# Mutating a nanobody against an acylphosphatase

The target was an acylphosphatase from the PVC group: MKLCRSAVNRYKHEMVSEEMKRLHIVFSGRVQGVGFRYAICQIAEPFDVTGFVRNLWDGDVEIVAEGAQQVLADFLIAVRDSRLARYVTGEQLSWGSAAGEYNEFGIAY

The starting nanobody, numbered sequentially along its chain: QVQLVESGGGLVQAGGSLRLSCAASGSVSSSDSMGWYRQAPGKQRELVAAINGRGATWYADSVKGRFTLSRDNAKNTVYLQMNSLKPEDTAVYYCNVLKYSKYWGQGTQVTVSS

Nothing here was measured; every structure and every effect on binding is a computed prediction.

## CDR1 and the target's P46–D48 loop

After S33->T, the binder was predicted to bind tighter, and this mutant became the baseline. In CDR1, S33 had hydrogen-bonded to the backbone of target P46 and, through both side chain and backbone, to target D48. Threonine kept these bonds and added a methyl group, which may have steadied the hydroxyl. The pose also shifted: binder A56 reached target P46 and binder Y100 reached target M15, while binder S101 left target Q70.

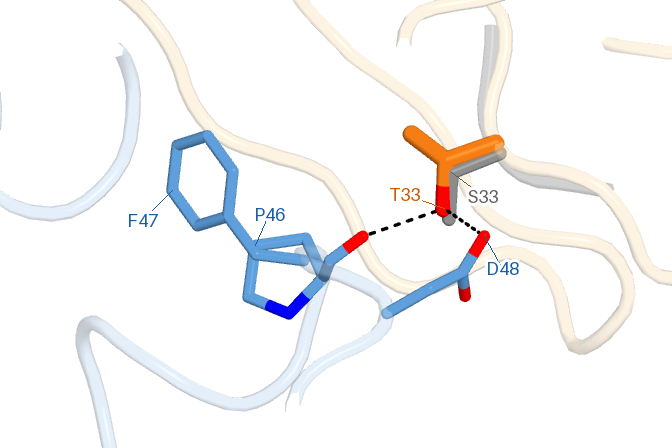
S33->T beside target P46, F47 and D48, with the old side chain in gray, the new one in orange and the target's residues in blue. Each close-up shows one of several predicted models, with close polar atoms joined by dashes; a bond that most other predictions lack is treated as absent in the text.

## CDR3 and the target's M15–E18 stretch

With K99->A in the binder, predicted affinity for the target fell sharply. This CDR3 lysine had only grazed target E18, A68 and V71, yet the alanine mutant could not be placed reliably on the target. Such light contacts hardly explain the loss, though the lysine's length or its charge near acidic residues may have mattered.

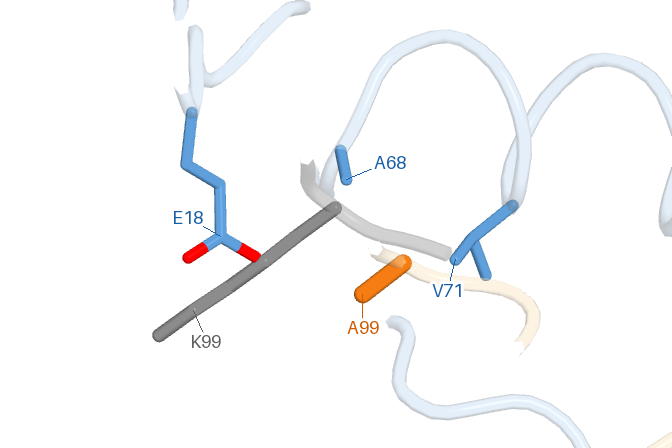
K99->A with target E18, A68 and V71.

The prediction for Y100->L was affinity-reducing. The tyrosine, next along CDR3, had rested against target M15, V16 and S17, whereas leucine reached only M15. Exchanging a broad ring for a smaller hydrophobic group apparently gave up contact and brought nothing in return.

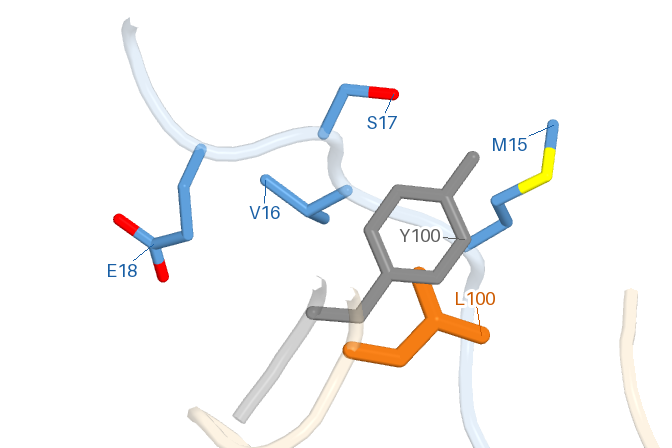
Y100->L with target M15, V16, S17 and E18.

Modelled binding after Y100->T deteriorated greatly. Where tyrosine had covered target M15 through S17, threonine left the binder without a dependable pose. A short, branched side chain may have lacked the reach this position needed, or changed the shape of the loop. The baseline kept Y100.

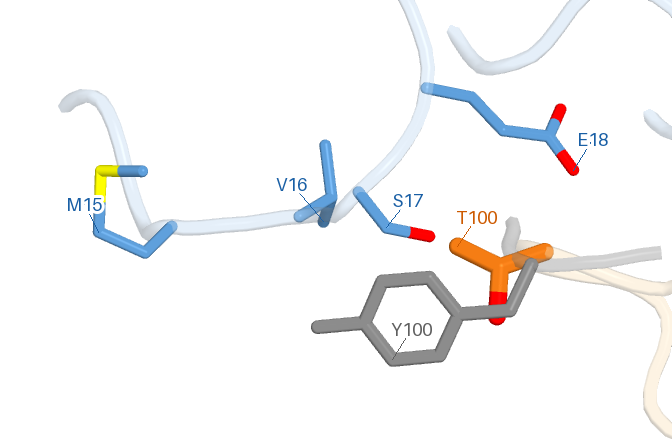
Y100->T with target M15, V16, S17 and E18.

## CDR2 and the surface around target P46

Applied to this binder, N52->R was predicted to be highly detrimental. N52, in CDR2, had hydrogen-bonded to the backbone of target E45 and sat against P46. With arginine, no convincing complex emerged. A positive charge near a glutamate can look attractive, but the existing bond was to the backbone, and arginine was probably too long to reproduce it.

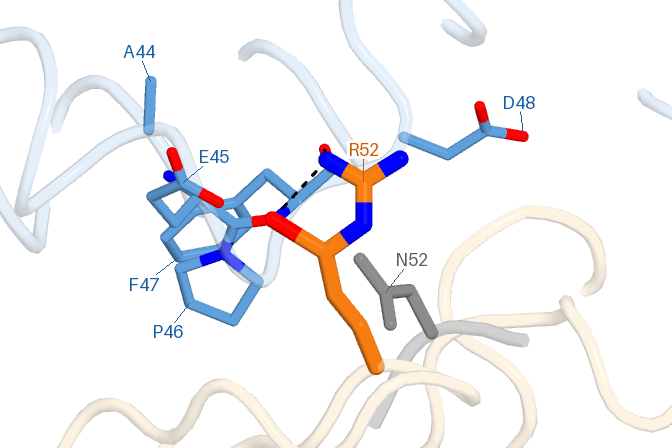
N52->R with target A44, E45, P46, F47 and D48.

After W58->Y and L98->P together, the binder was expected to bind tighter, and both mutations joined the baseline. In CDR2, tyrosine preserved the tryptophan's contacts with target P46, F47 and A78 and added a hydrogen bond to D81. In CDR3, leucine had touched target F47, whereas proline lay against Q70 and V71 and may have stiffened the loop. As the pose shifted, binder S101 regained target Q70, binder L47 lost target F47, and binder Y100 lost target M15. Neither mutation was tried alone, so the gain belonged to the pair.

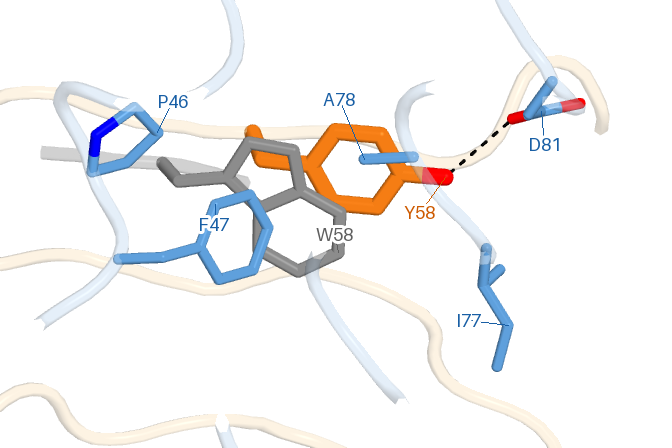
W58->Y with target P46, F47, I77, A78 and D81.

When S31->H and N52->L went into the binder, predicted affinity dropped steeply, and the mutant had no trustworthy placement. S31, in CDR1, had merely brushed target D48. N52 had been hydrogen-bonded to the backbone of target E45, a bond that leucine's side chain cannot form. That made position 52 the likelier cause, although this pair could not separate the two effects.

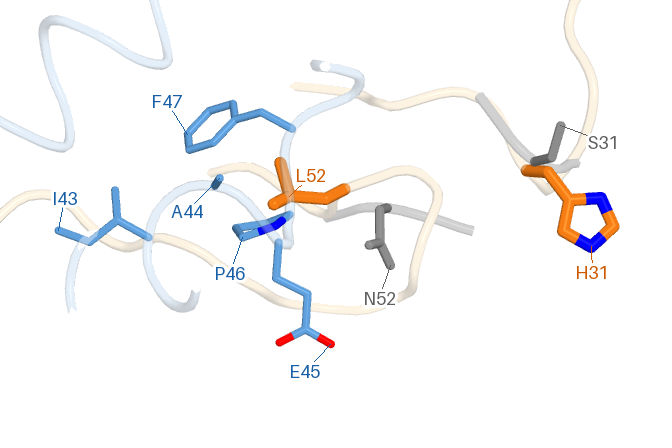
N52->L, from the mutant also carrying S31->H, with target I43, A44, E45, P46 and F47.

The prediction for T33->F was roughly affinity-neutral. Phenylalanine lost the threonine's side-chain hydrogen bonds but kept the backbone bond to target D48, and its ring lay against target P46, F47, D48 and V71. In the shifted pose, binder L47 recovered target F47 and binder R54 bonded to the backbone of target E45. Binder D32 moved away from the like charge of target D48, and binder S101 lost target Q70. These gains and losses seemed to cancel, showing how quite different chemistry can fare alike. T33 stayed in the baseline.

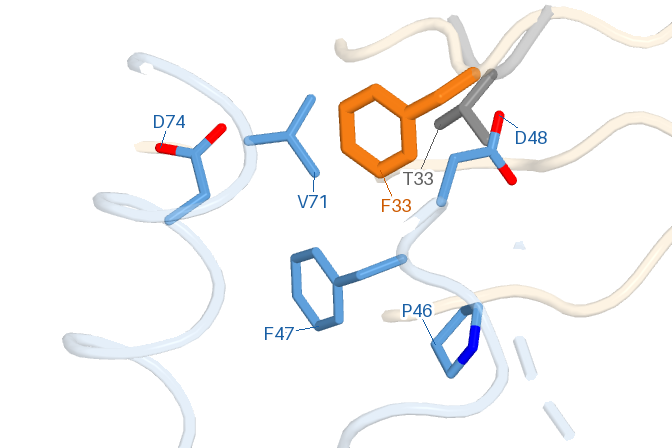
T33->F with target P46, F47, D48, V71 and D74.

Computed binding after Y58->K deteriorated. The tyrosine had spanned target P46, F47 and A78 and bonded to D81. The lysine mutant adopted a different pose, touching P46 and hydrogen-bonding to the backbone of target E45. A flexible, charged chain was probably a poor substitute for a flat ring on this largely nonpolar patch.

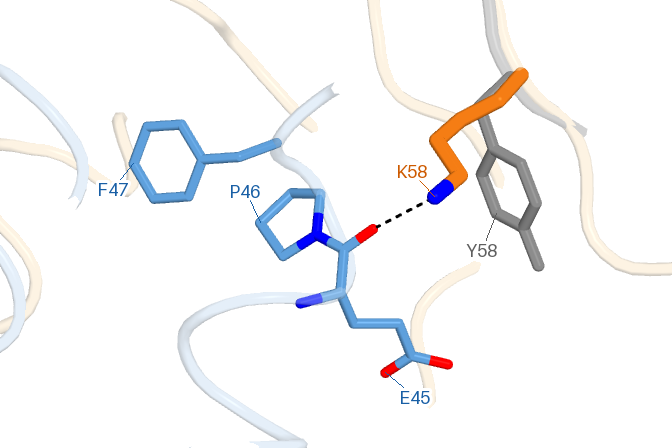
Y58->K with target E45, P46 and F47.

## The CDR3 rim and the P46, F47 and A78 patch

Applied to the binder, Y100->R was predicted to be strongly beneficial, and it was carried into the baseline. By this stage the tyrosine touched only target S17, and arginine made no lasting contact at all. Elsewhere, binder K99 settled against target D48 and binder L47 returned to target F47, while binder S101 lost target Q70. Arginine's own contacts therefore did not explain the gain. Its long, charged side chain may have helped CDR3 rearrange, or been drawn from a distance toward the site's acidic residues, neither of which leucine or threonine had offered.

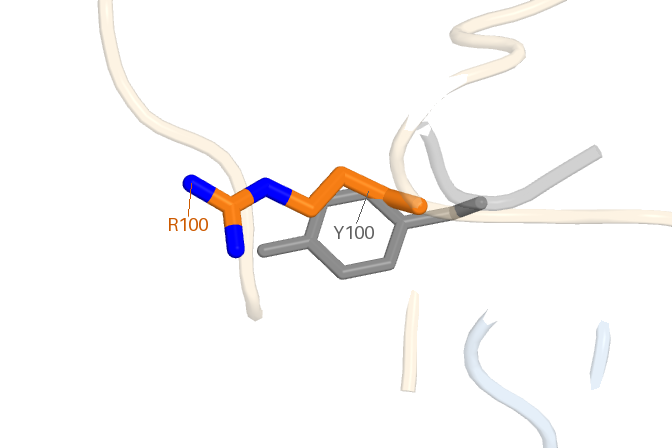
Y100->R, with no target residue near enough to be drawn.

After Y58->N, the binder was predicted to bind far more loosely. In the new baseline, Y58 still covered target P46, F47 and A78, although its bond to D81 was no longer evident. With asparagine, the binder found no reliable position. A small polar amide presumably could not cover the surface that the ring had buried.

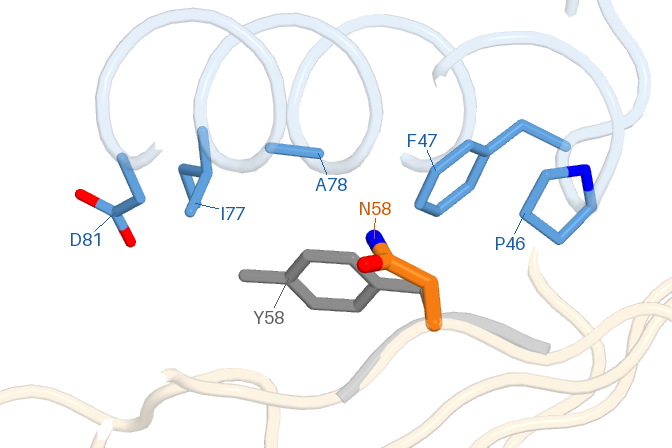
Y58->N with target P46, F47, I77, A78 and D81.

With D32->G and Y103->K in the binder, predicted affinity fell a long way. D32, in CDR1, had sat near target D48, an apparently unfavorable pairing of negative charges, and glycine removed that charge while keeping only faint contact. Position 103, in CDR3, had no consistent target contact as either tyrosine or lysine. The contacts did not account for the result. Glycine may have loosened CDR1, or the tyrosine may have supported the binder's own structure.

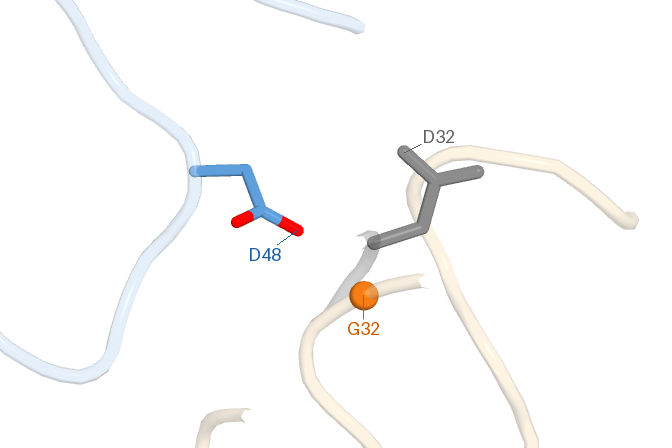
D32->G beside target D48.

The prediction for Y58->F with R100->E was strongly affinity-reducing. Phenylalanine kept the ring's contacts with target P46, F47 and A78. Glutamate, like arginine, held no contact with the target, and binder S101 regained target Q70. Reversing a charge near an acidic surface was a plausible cause, but the missing tyrosine hydroxyl could also have contributed.

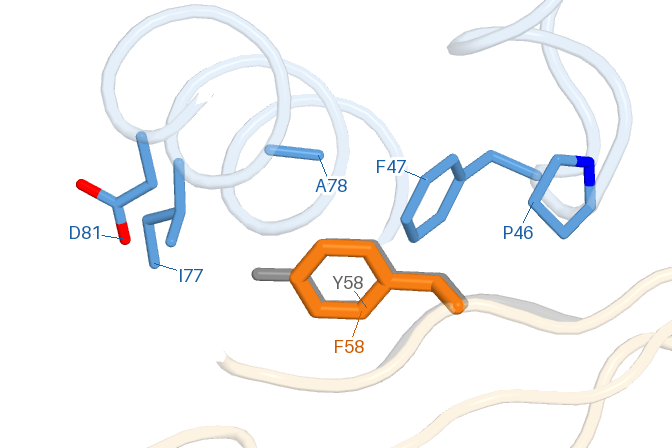
Y58->F, from the mutant also carrying R100->E, with target P46, F47, I77, A78 and D81.

Modelled binding after Y58->F and K99->I deteriorated severely. Phenylalanine again covered target P46, F47 and A78, and isoleucine touched target D48 as lysine had. The partners were unchanged, but the chemistry differed: a hydrophobic group now faced an aspartate in place of a positive one. Because Y58->F never appeared alone, its share of the loss remained unknown.

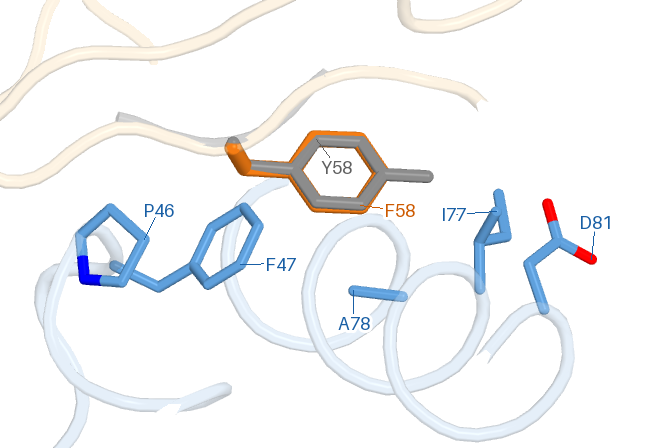
Y58->F, from the mutant also carrying K99->I, with target P46, F47, I77, A78 and D81.

Applied together, Y58->H and N96->R were predicted to be very detrimental. Histidine's smaller, more polar ring kept target F47 and A78 but lost P46. At the base of CDR3, N96 had made no regular contact with the target, and arginine only skimmed target Q70. Poorer coverage of the patch, crowding beneath CDR3, or both could have been responsible.

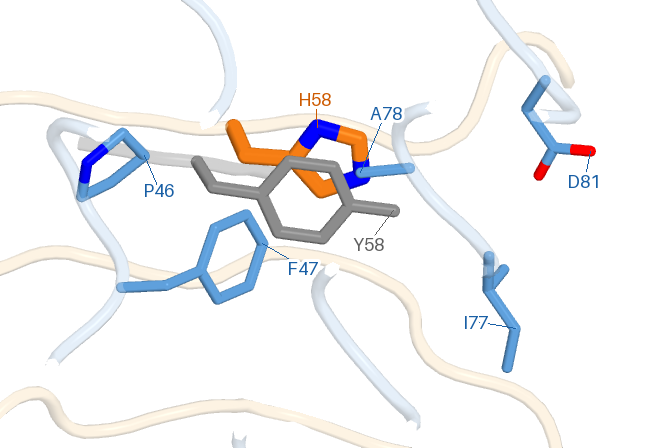
Y58->H with target P46, F47, I77, A78 and D81.

## Contacts with target E45, D48, Q70 and V71

After N52->L on its own, the binder was expected to bind much more loosely. Leucine still touched target P46 and reached I43, but the hydrogen bond to the backbone of target E45 vanished and the pose changed. Leucine is close to asparagine in size, which suggested that the polar amide mattered as well as the fit. The mutation was thus damaging even without its earlier partner, S31->H.

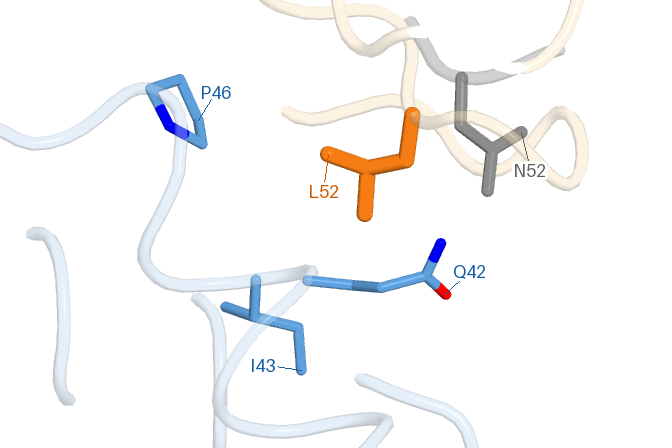
N52->L with target Q42, I43 and P46.

When K99->M went into the binder, predicted affinity fell. Methionine lay against target D48 just as lysine had, offering a similarly long, unbranched chain without the charge. This pointed to a role for the positive charge. The loss was milder than with alanine in an earlier baseline, hinting that length helped too.

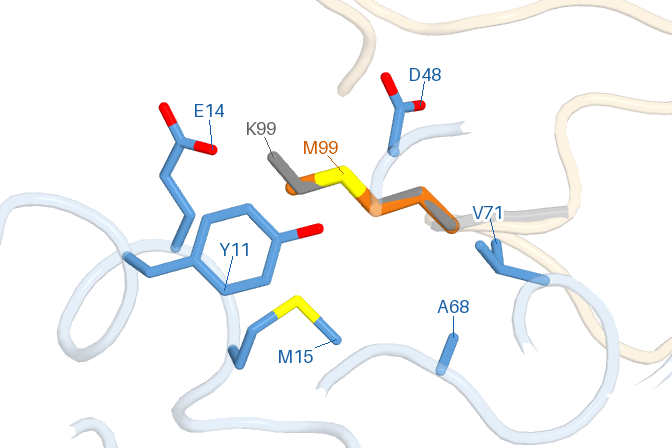
K99->M with target Y11, E14, M15, D48, A68 and V71.

The prediction for S101->K was markedly affinity-reducing. This CDR3 serine had no persistent target contact in the baseline, whereas lysine reached target Q70. The added contact did not explain the loss, and the larger side chain may have disturbed the loop. The predicted benefit of a positive residue at position 100 did not extend to its neighbor.

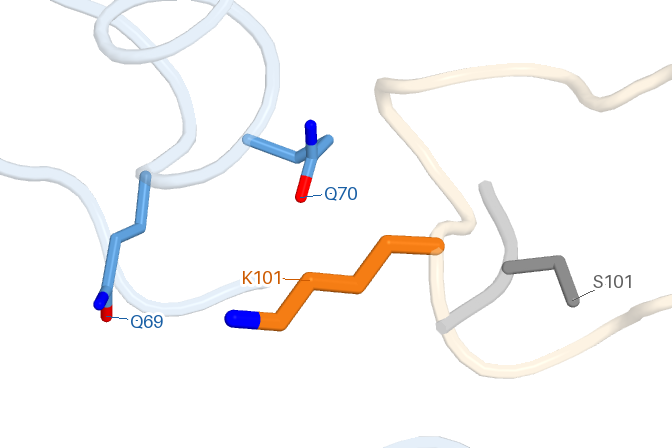
S101->K with target Q69 and Q70.

Computed binding after P98->H deteriorated substantially. Proline had fitted against target Q70 and V71, and histidine retained only V71. The effect spread to CDR1, where binder T33 lost its hydrogen bond to the backbone of target P46. Binder D32 also moved away from target D48, but that relief evidently did not compensate. A bulkier residue without proline's backbone constraint probably altered how the binder sat.

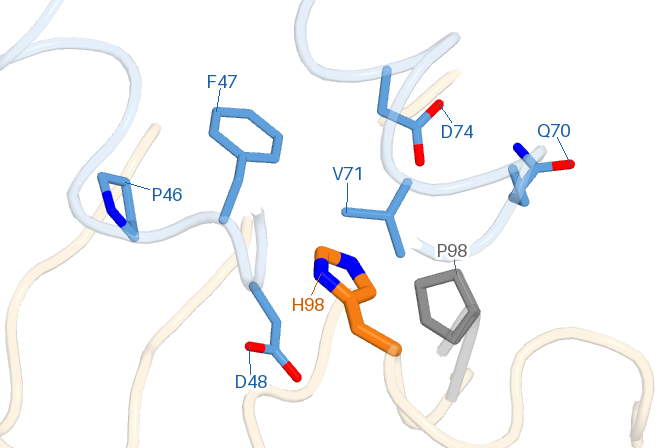
P98->H with target P46, F47, D48, Q70, V71 and D74.

## The interface as a whole

The best design carried S33->T, W58->Y, L98->P and Y100->R. It had a confidently modelled interface and was predicted to bind far better than the starting nanobody.

Its sequence was: QVQLVESGGGLVQAGGSLRLSCAASGSVSSSDTMGWYRQAPGKQRELVAAINGRGATYYADSVKGRFTLSRDNAKNTVYLQMNSLKPEDTAVYYCNVPKRSKYWGQGTQVTVSS

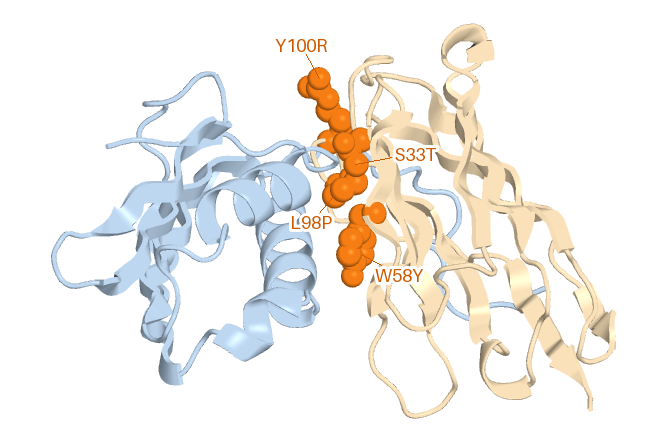
The whole final complex, with the target in pale blue, the binder in pale orange and the side chains that differ from the start as orange spheres.

The predictions favored a binder that gripped the target's E45–D48 stretch with hydrogen bonds and covered the nonpolar surface beside it. Binder position 52 needed asparagine's compact amide for the backbone of target E45. Position 33 suited threonine, bonded to target P46 and D48, although phenylalanine did about as well through packing. Position 58 favored a large aromatic ring, tyrosine in the best design, over target P46, F47 and A78. Binder Y37 and L47 in the framework met target D74, L47 also met target F47, and binder A56 touched target E45 and P46, but these positions were never mutated.

In CDR3, the predictions favored a compact proline at 98 against target Q70 and V71, a long, positive lysine at 99 beside target D48, and arginine at 100 despite its lack of direct contact. They argued against replacing the amide at 52, giving up the ring at 58, removing the charge at 99, or putting histidine at 98. They also gave no support to adding positive charge indiscriminately: the target's site was acidic, yet every mutant that introduced lysine or arginine anywhere other than position 100 was predicted to bind worse.